The target is a TNase-like domain-containing protein from an unclassified Sphingomonas.

Target sequence: MATAAGVASAASTAAAAASALSGGKAVSARFTICGHAKRIDCMVDGDTFWMAGTKIRIADIDTPETHPPRCASEARAGKAATLEMQALLNAGPFTLVPIKRDVDRYGRKLRIVERDGKSLGEALVRTGLARRYGGGKRAPWCRTGWF

Starting minibinder sequence: NIARLEDQFIRNYRSQRLAQARARRAAQGRPPLPPGADDDLTSDEYPEDAEFFDLDRMMRDMAAFIAAERRRHQ

Structure prediction before any mutation:
Amino acid sequence: MATAAGVASAASTAAAAASALSGGKAVSARFTICGHAKRIDCMVDGDTFWMAGTKIRIADIDTPETHPPRCASEARAGKAATLEMQALLNAGPFTLVPIKRDVDRYGRKLRIVERDGKSLGEALVRTGLARRYGGGKRAPWCRTGWF
Amino acid sequence: NIARLEDQFIRNYRSQRLAQARARRAAQGRPPLPPGADDDLTSDEYPEDAEFFDLDRMMRDMAAFIAAERRRHQ
């Protein structure tokens, strides 16, 4: 597409924001654990984080709930999942791969996080800190059966 | 046993947080939380309440609760 000054400028700004949130372009940031400061690049839990000021739900997995947990085993597993996904995201560039549905009913961007064509969410599943999720009812994390 | 005390602590903590969220929503004229919303929704819809929810703080408070309860029953 040939650039026009106004269209190229708006598309470049939107593409910069979208390239941080869309597939095909490698992105990176240093992720902290979310606190009360403005949320820019931070982890909420193992399947939810903020990047570039946008809340992202990692669409292919479910992790234990931490806000609040429903039991002690969920609290411990949820903390471990949060720290492991933080480490995976901080380890280097990744891509955000869109799925058919772009945003959930809560305004979270729905993305699969990939590195070298492999899902980082699936990496968490292999360690036992996440479960594969494709929609529907989520299995409970309390009373450990997830190993 | 310890697991029962942990579950008691978290159940009470969740009950207090959900009651606070429901009361705040009612005072604001917002719809009540749906029955299945507690998986992810409450933390998303109450970011101000998320600041009171420090997982590490909660886990430390739980440990203190358990230690105190075990002393009472020694």

All structures and effects on binding described here are computed predictions, not measurements.

## Variant 1: S43->P/L55->R

Compared with the starting design, which is the first reference, S43->P/L55->R is expected to hurt badly. Binder L55, in helix 3, rests against target T66, P69 and K79, while binder loop residue S43 only grazes target E65 and H67. The variant has no reliable modelled pose. Arginine may be a poor fit on this largely nonpolar patch beside a lysine, but proline could also distort the loop, and the two effects cannot be separated.

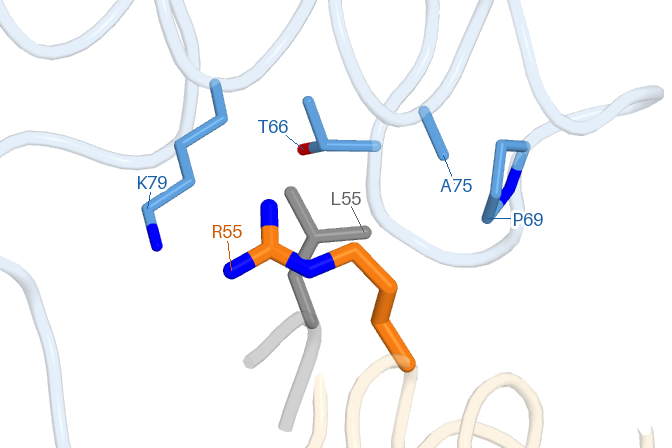
Binder L55->R near target T66, P69, A75 and K79, with the old side chain in gray, the new one in orange and target residues in blue. Only one of the repeated predictions is pictured each time, with dashes for its possible hydrogen bonds; the text follows the consensus of the predictions, so the two can differ.

## Variant 2: I10->V/D44->A

The pair I10->V/D44->A is expected to help and becomes the reference. In binder helix 1, the smaller valine covers the same target stretch as isoleucine, P69 to A72. In the binder loop, alanine gives up salt bridges to target K55 and R108 and only brushes R39 and W50.

The pose shifts, and binder D7 gains a hydrogen bond to the backbone of target A72. Binder R14 loses its bond to the target P69 backbone, and binder F53 loses contact with target T66. The new seating may outweigh these losses, though neither replacement can be credited alone.

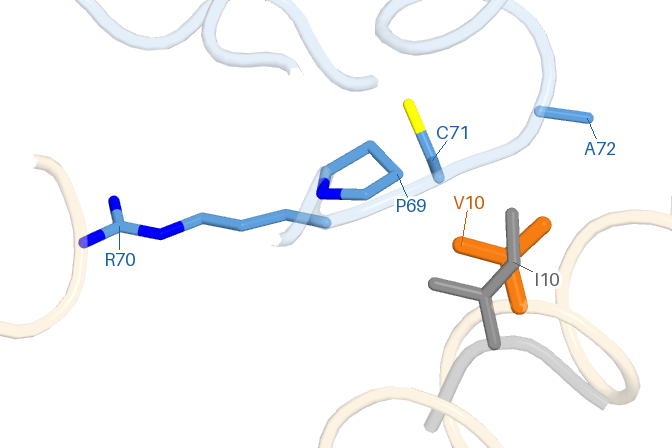
Binder I10->V beside target P69, R70, C71 and A72.

## Variant 3: M59->K

M59->K is expected to hurt severely, so the reference stays. The methionine, in binder helix 3, lies against target R76 and K79; with lysine, the binder cannot be placed with confidence. Methionine can cover the hydrocarbon stems of these basic residues, whereas lysine probably brings an unwelcome positive charge close to their tips.

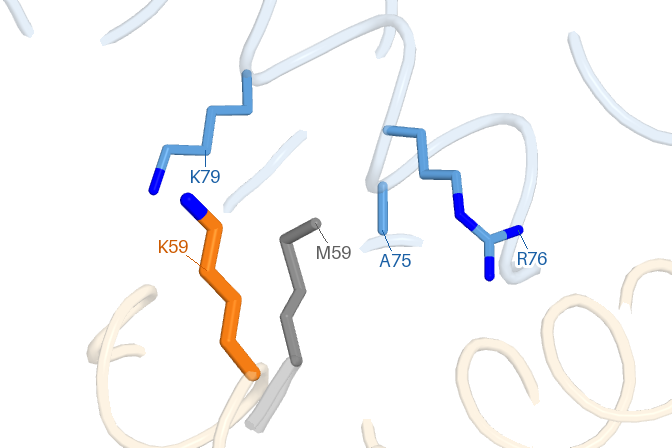
Binder M59->K with target A75, R76 and K79, the variant overlaid on the reference pose.

## Variant 4: D7->I

The helix 1 replacement D7->I is expected to hurt greatly and is dropped. Binder D7 forms a hydrogen bond with the backbone of target A72, which an isoleucine side chain cannot do. No dependable pose emerges, plausibly because a branched nonpolar group now faces a backbone site that needs a polar partner.

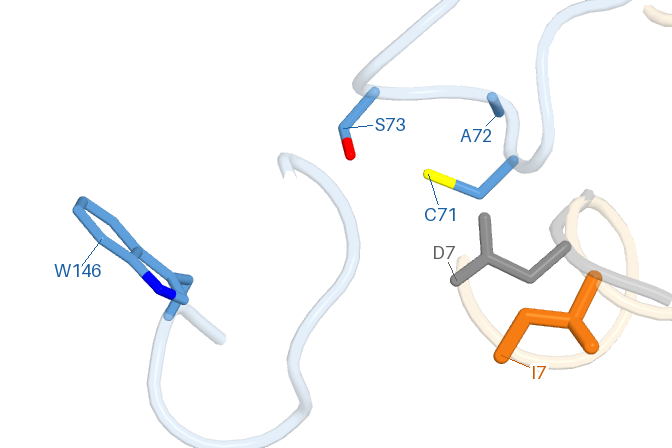
Binder D7->I near target C71, A72, S73 and W146.

## Variant 5: D7->N

With D7->N, predicted binding is essentially unchanged, and the reference keeps D7. Asparagine preserves the hydrogen bond to the target A72 backbone, and the backbone of binder S43 picks up one to target K55. Taken with the isoleucine result, this suggests that hydrogen bonding matters more than negative charge at position 7.

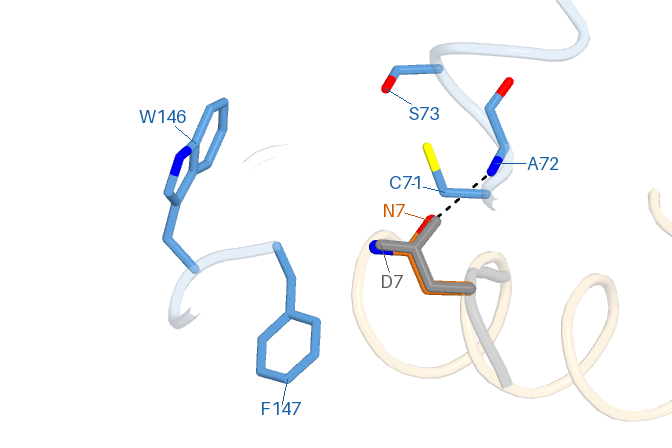
Binder D7->N among target C71, A72, S73, W146 and F147.

## Variant 6: P35->L

P35->L is expected to help, and it is carried forward into the reference. The proline, in the binder's long loop, makes only glancing contact with target R105, and leucine has no lasting target partner. The contacts do not explain the gain, although removing a rigid proline could change how the loop settles.

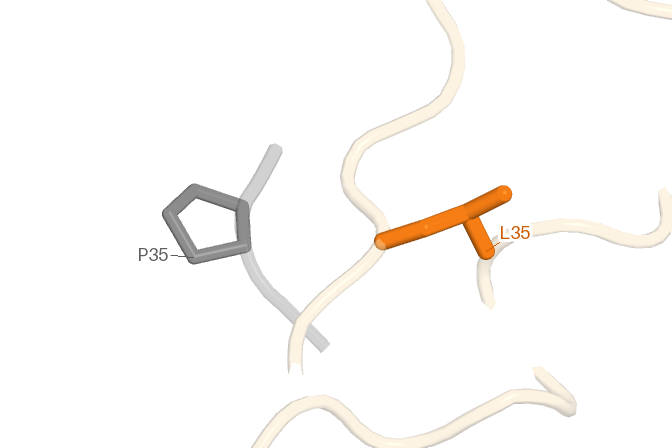
Binder P35->L, with the old binder overlaid on the new pose and no target residue near enough to draw.

## Variant 7: P47->Q

In binder helix 2, P47->Q is expected to hurt and is not kept. Proline sits against target R39, whereas glutamine loses that contact and just reaches target W50. The cost may come from the lost packing, or from a looser backbone once the proline ring is gone.

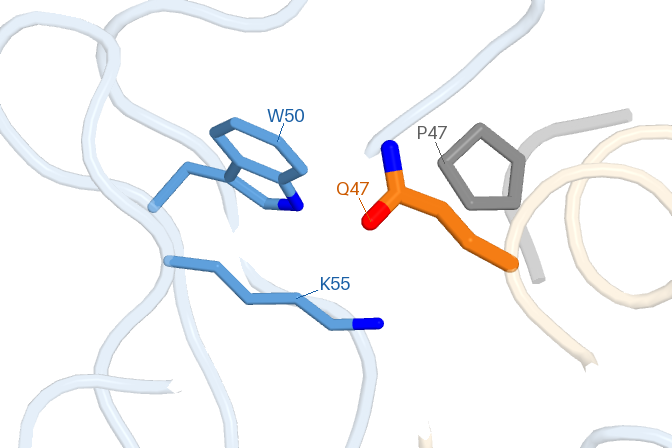
Binder P47->Q with target W50 and K55, the old binder overlaid on the new pose.

## Variant 8: D40->Q/S43->W

Together, the loop replacements D40->Q/S43->W are expected to hurt, leaving the reference as it is. Binder D40 forms a salt bridge with target R108 but lies near the like-charged target E65; glutamine only skims target R70 and R138. Binder position 43 trades target Y106 for H67. The pose shifts, and binder E6 comes away from target A72. The bulky tryptophan or the lost salt bridge could be responsible.

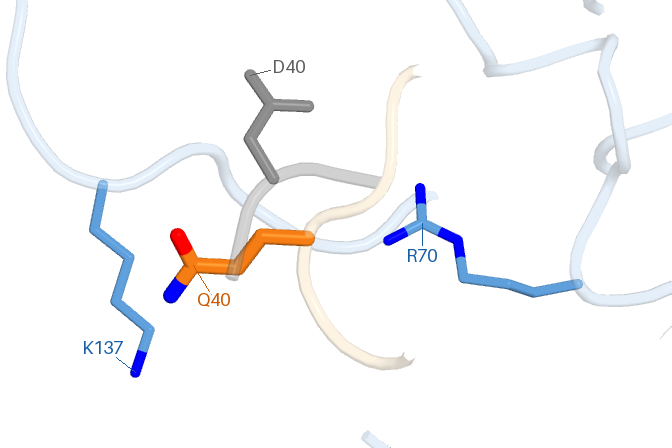
Binder D40->Q with target R70 and K137, the old binder overlaid on the new pose.

## Variant 9: D40->R/L41->N

D40->R/L41->N is expected to make little difference, and neither loop replacement is retained. Binder R40 exchanges the salt bridge to target R108 for bridges to D62 and E65, bonds to the target T63 backbone, and lies against target E65 and R138. Binder N41 loses leucine's faint contacts with target E65, H67 and P68, while the binder D38 backbone gains a hydrogen bond to target R70. Repulsion between the new arginine and nearby target R70 and R138 may offset the gains.

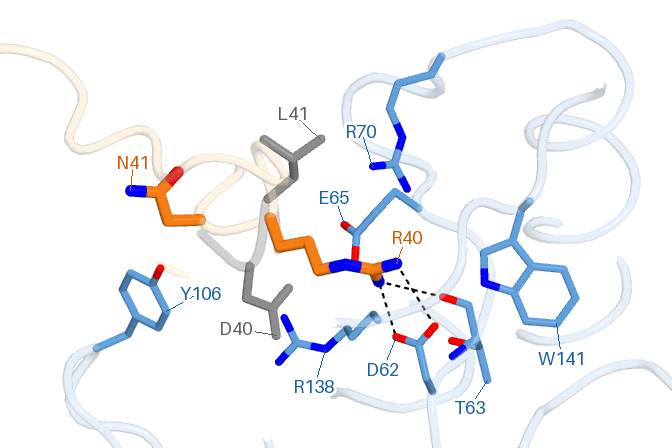
Binder D40->R/L41->N with target D62, T63, E65, R70, Y106, R138 and W141.

## Variant 10: M58->F

M58->F is expected to hurt substantially, so methionine stays in binder helix 3. Both side chains meet target P69, but the pose moves with phenylalanine. Binder D7 loses its bond to target A72, and binder V10 leaves target P69 and A72. New contacts from binder R14, R17 and T42 to target P69, P68 and E65, respectively, do not compensate. The rigid ring probably fits less well than flexible methionine and unseats part of helix 1.

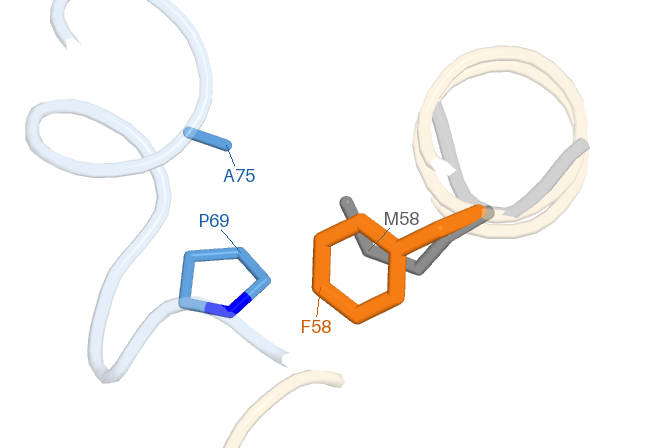
Binder M58->F beside target P69 and A75.

## Variant 11: R17->F

The replacement R17->F is expected to help and joins the reference. Arginine at this position in binder helix 1 has no stable target contact, while phenylalanine settles against target P68. Aromatic rings pair well with proline rings, which likely contributes to the gain.

The pose also adjusts. Binder S43 leaves target Y106, meets target H67, and hydrogen-bonds to target E65 through both backbone and side chain. Binder E6 loses contact with target A72, and binder R14 is no longer close to the like charge of target R70.

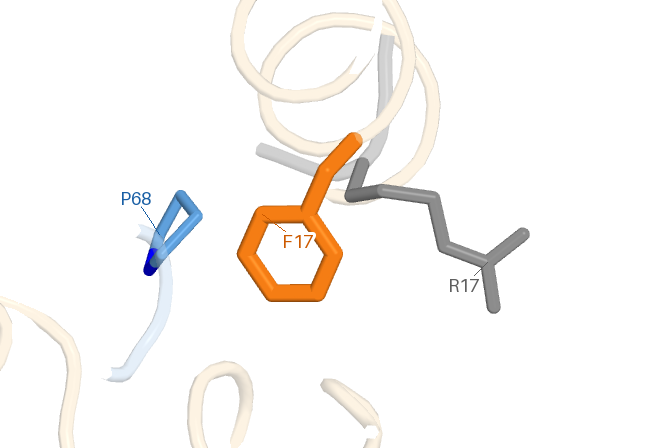
Binder R17->F next to target P68.

## Variant 12: A3->W

No appreciable change in binding is predicted for A3->W, and alanine remains. Near the start of binder helix 1, alanine has no regular target partner, whereas tryptophan reaches target R143 and W146. These residues lie near the end of the target chain, where added contact may be too peripheral to matter.

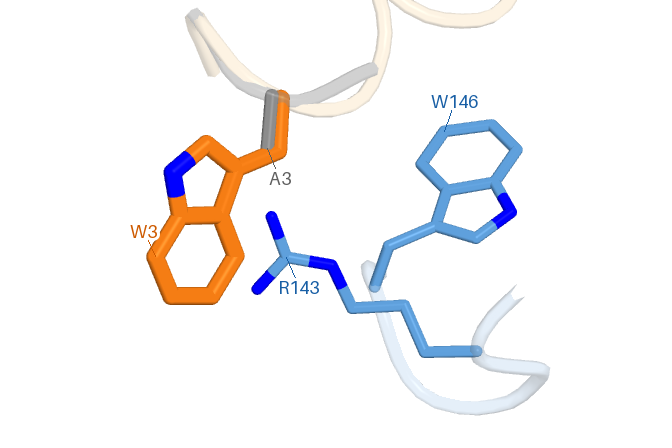
Binder A3->W with target R143 and W146.

## Variant 13: R11->K

R11->K is expected to be neutral and is not adopted. Either side chain, projecting from binder helix 1, only grazes target R70. The charge and the marginal contact are both preserved, which fits the lack of effect.

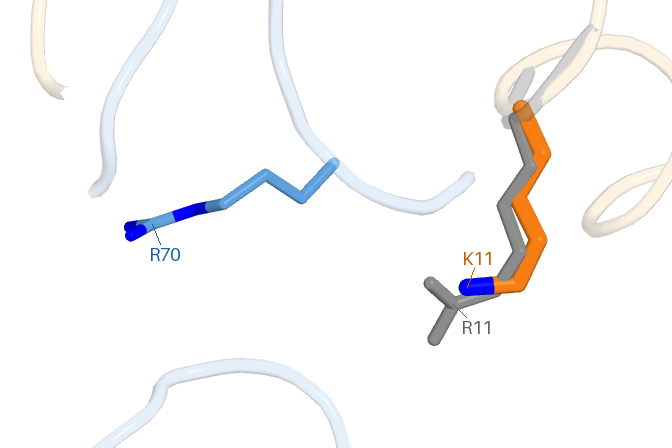
Binder R11->K near target R70.

## Variant 14: R11->H/F53->Q

The combination R11->H/F53->Q is expected to hurt sharply and is set aside. Binder F53, in the loop before helix 3, spans target T66, H67, P68 and P69. The variant adopts a different pose, with binder Q53 scarcely reaching target H36 and binder H11 meeting target T144 instead of brushing R70. Losing the central aromatic contact is the likelier cause, but neither replacement is tested alone.

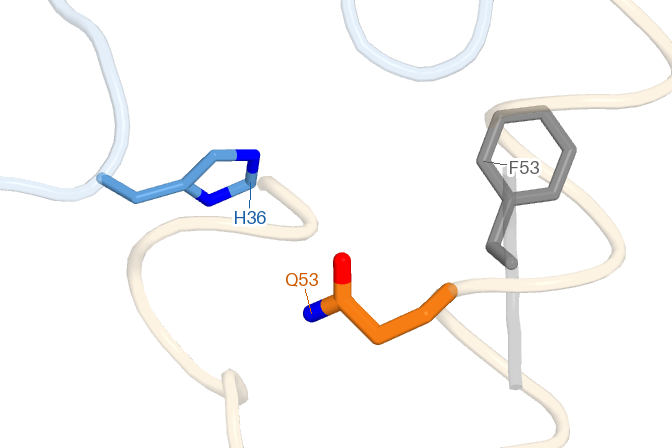
Binder F53->Q with target H36, the old binder overlaid on the new pose.

## Variant 15: D56->Q

For D56->Q, expected binding stays about level, so the reference keeps aspartate. The salt bridge from binder helix 3 to target K79 becomes a hydrogen bond to the same lysine. A neutral polar partner appears to serve as well as a charged one here.

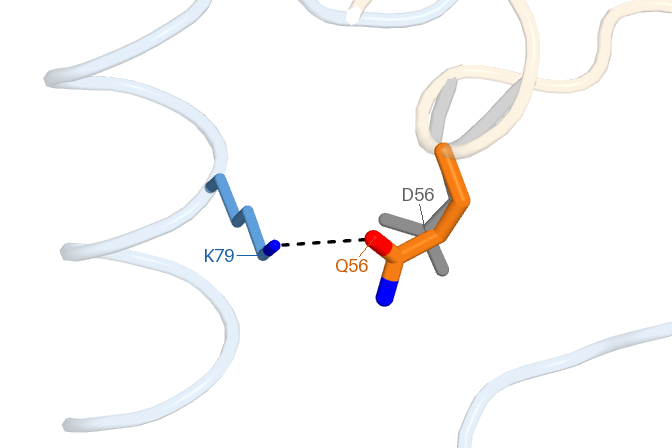
Binder D56->Q beside target K79.

## Variant 16: A44->E

A44->E is expected neither to help nor to hurt, and it is not carried forward. Like alanine, glutamate in the binder loop rests on target Y106. It adds a salt bridge to target R138, which also gains a hydrogen bond from binder T42. However, the new carboxylate lies near target E65, and that repulsion may cancel the benefit.

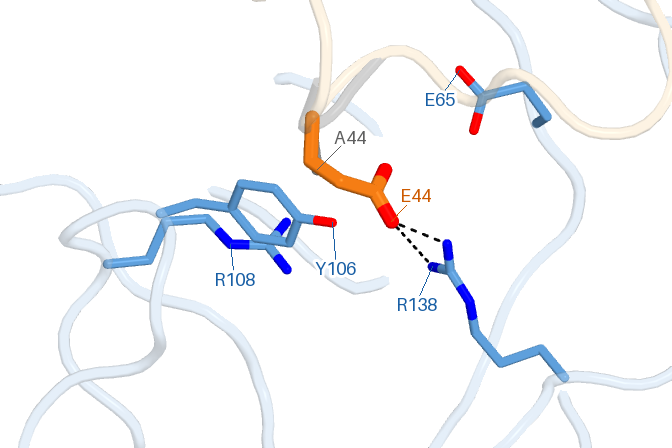
Binder A44->E among target E65, Y106, R108 and R138.

## Variant 17: D7->N

On a reference that now includes L35 and F17, D7->N is again expected to have little effect, and aspartate stays. Both binder side chains hydrogen-bond to the target A72 backbone, supporting the inference that the charge is dispensable.

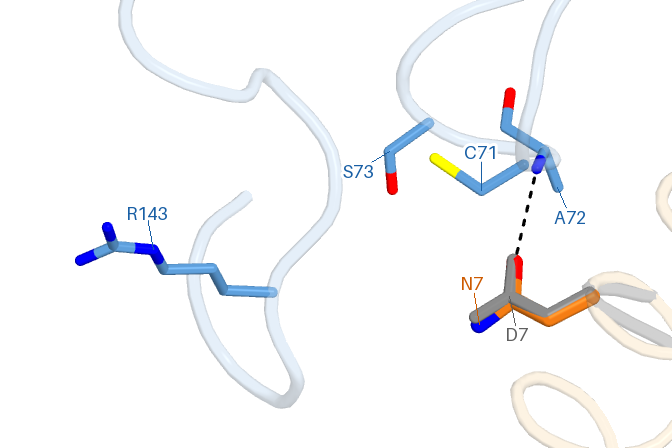
Binder D7->N near target C71, A72, S73 and R143.

## Variant 18: F17->L

F17->L is expected to hurt, so the reference retains phenylalanine. Leucine hardly reaches target P68, where the ring rests. Hydrogen bonds from the binder S43 backbone to target E65 and from binder Y46 to the target H67 backbone disappear, although binder L55 gains contact with target A75. Nonpolar character alone seems insufficient at position 17, and the ring's reach and flat face probably matter.

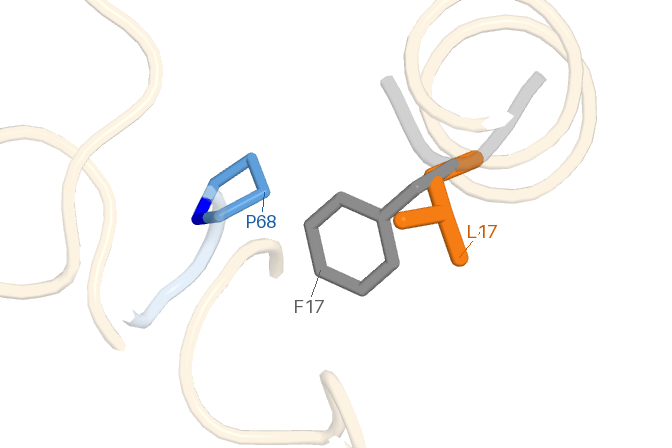
Binder F17->L next to target P68.

## Final design

The best design is variant 11, which carries I10->V/R17->F/P35->L/D44->A. It is predicted to bind far better than the start, and its interface is modelled with confidence.

Final sequence: NIARLEDQFVRNYRSQFLAQARARRAAQGRPPLPLGADDDLTSAEYPEDAEFFDLDRMMRDMAAFIAAERRRHQ

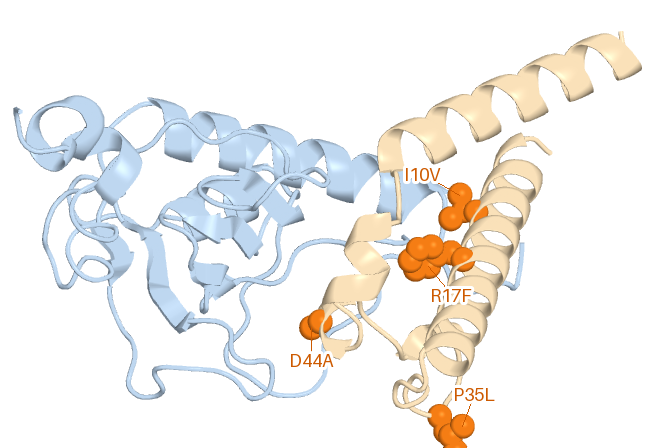
The whole final complex, with the target in pale blue, the binder in pale orange and side chains that differ from the start as orange spheres.

## What the predictions favor

The predictions favor nonpolar cover over the target's T66 to A72 stretch, especially P68 and P69. Binder F17 and F53 supply aromatic rings there, supported by V10, L55 and a flexible M58, while uncharged M59 lies against target R76 and K79. Single replacements support the choices at 17, 58 and 59; the evidence for 10, 53 and 55 comes from paired ones.

Around this core, the favored binder has a small hydrogen-bonding residue, D or N, at position 7 for the target A72 backbone, and a polar one, D or Q, at 56 for target K79. It keeps P47, along with S43 and Y46, whose modelled bonds reach target E65 and H67. Binder position 44 accepts A or E against target Y106, and leucine is preferred to proline at 35 for reasons the contacts do not show.

The predictions argue against lysine at binder position 59, isoleucine at 7, phenylalanine at 58, glutamine at 47 and leucine at 17, and less directly against polar or charged residues at 53 and 55. Extra contacts at the rim, or salt bridges that also bring like charges together, are expected to add little.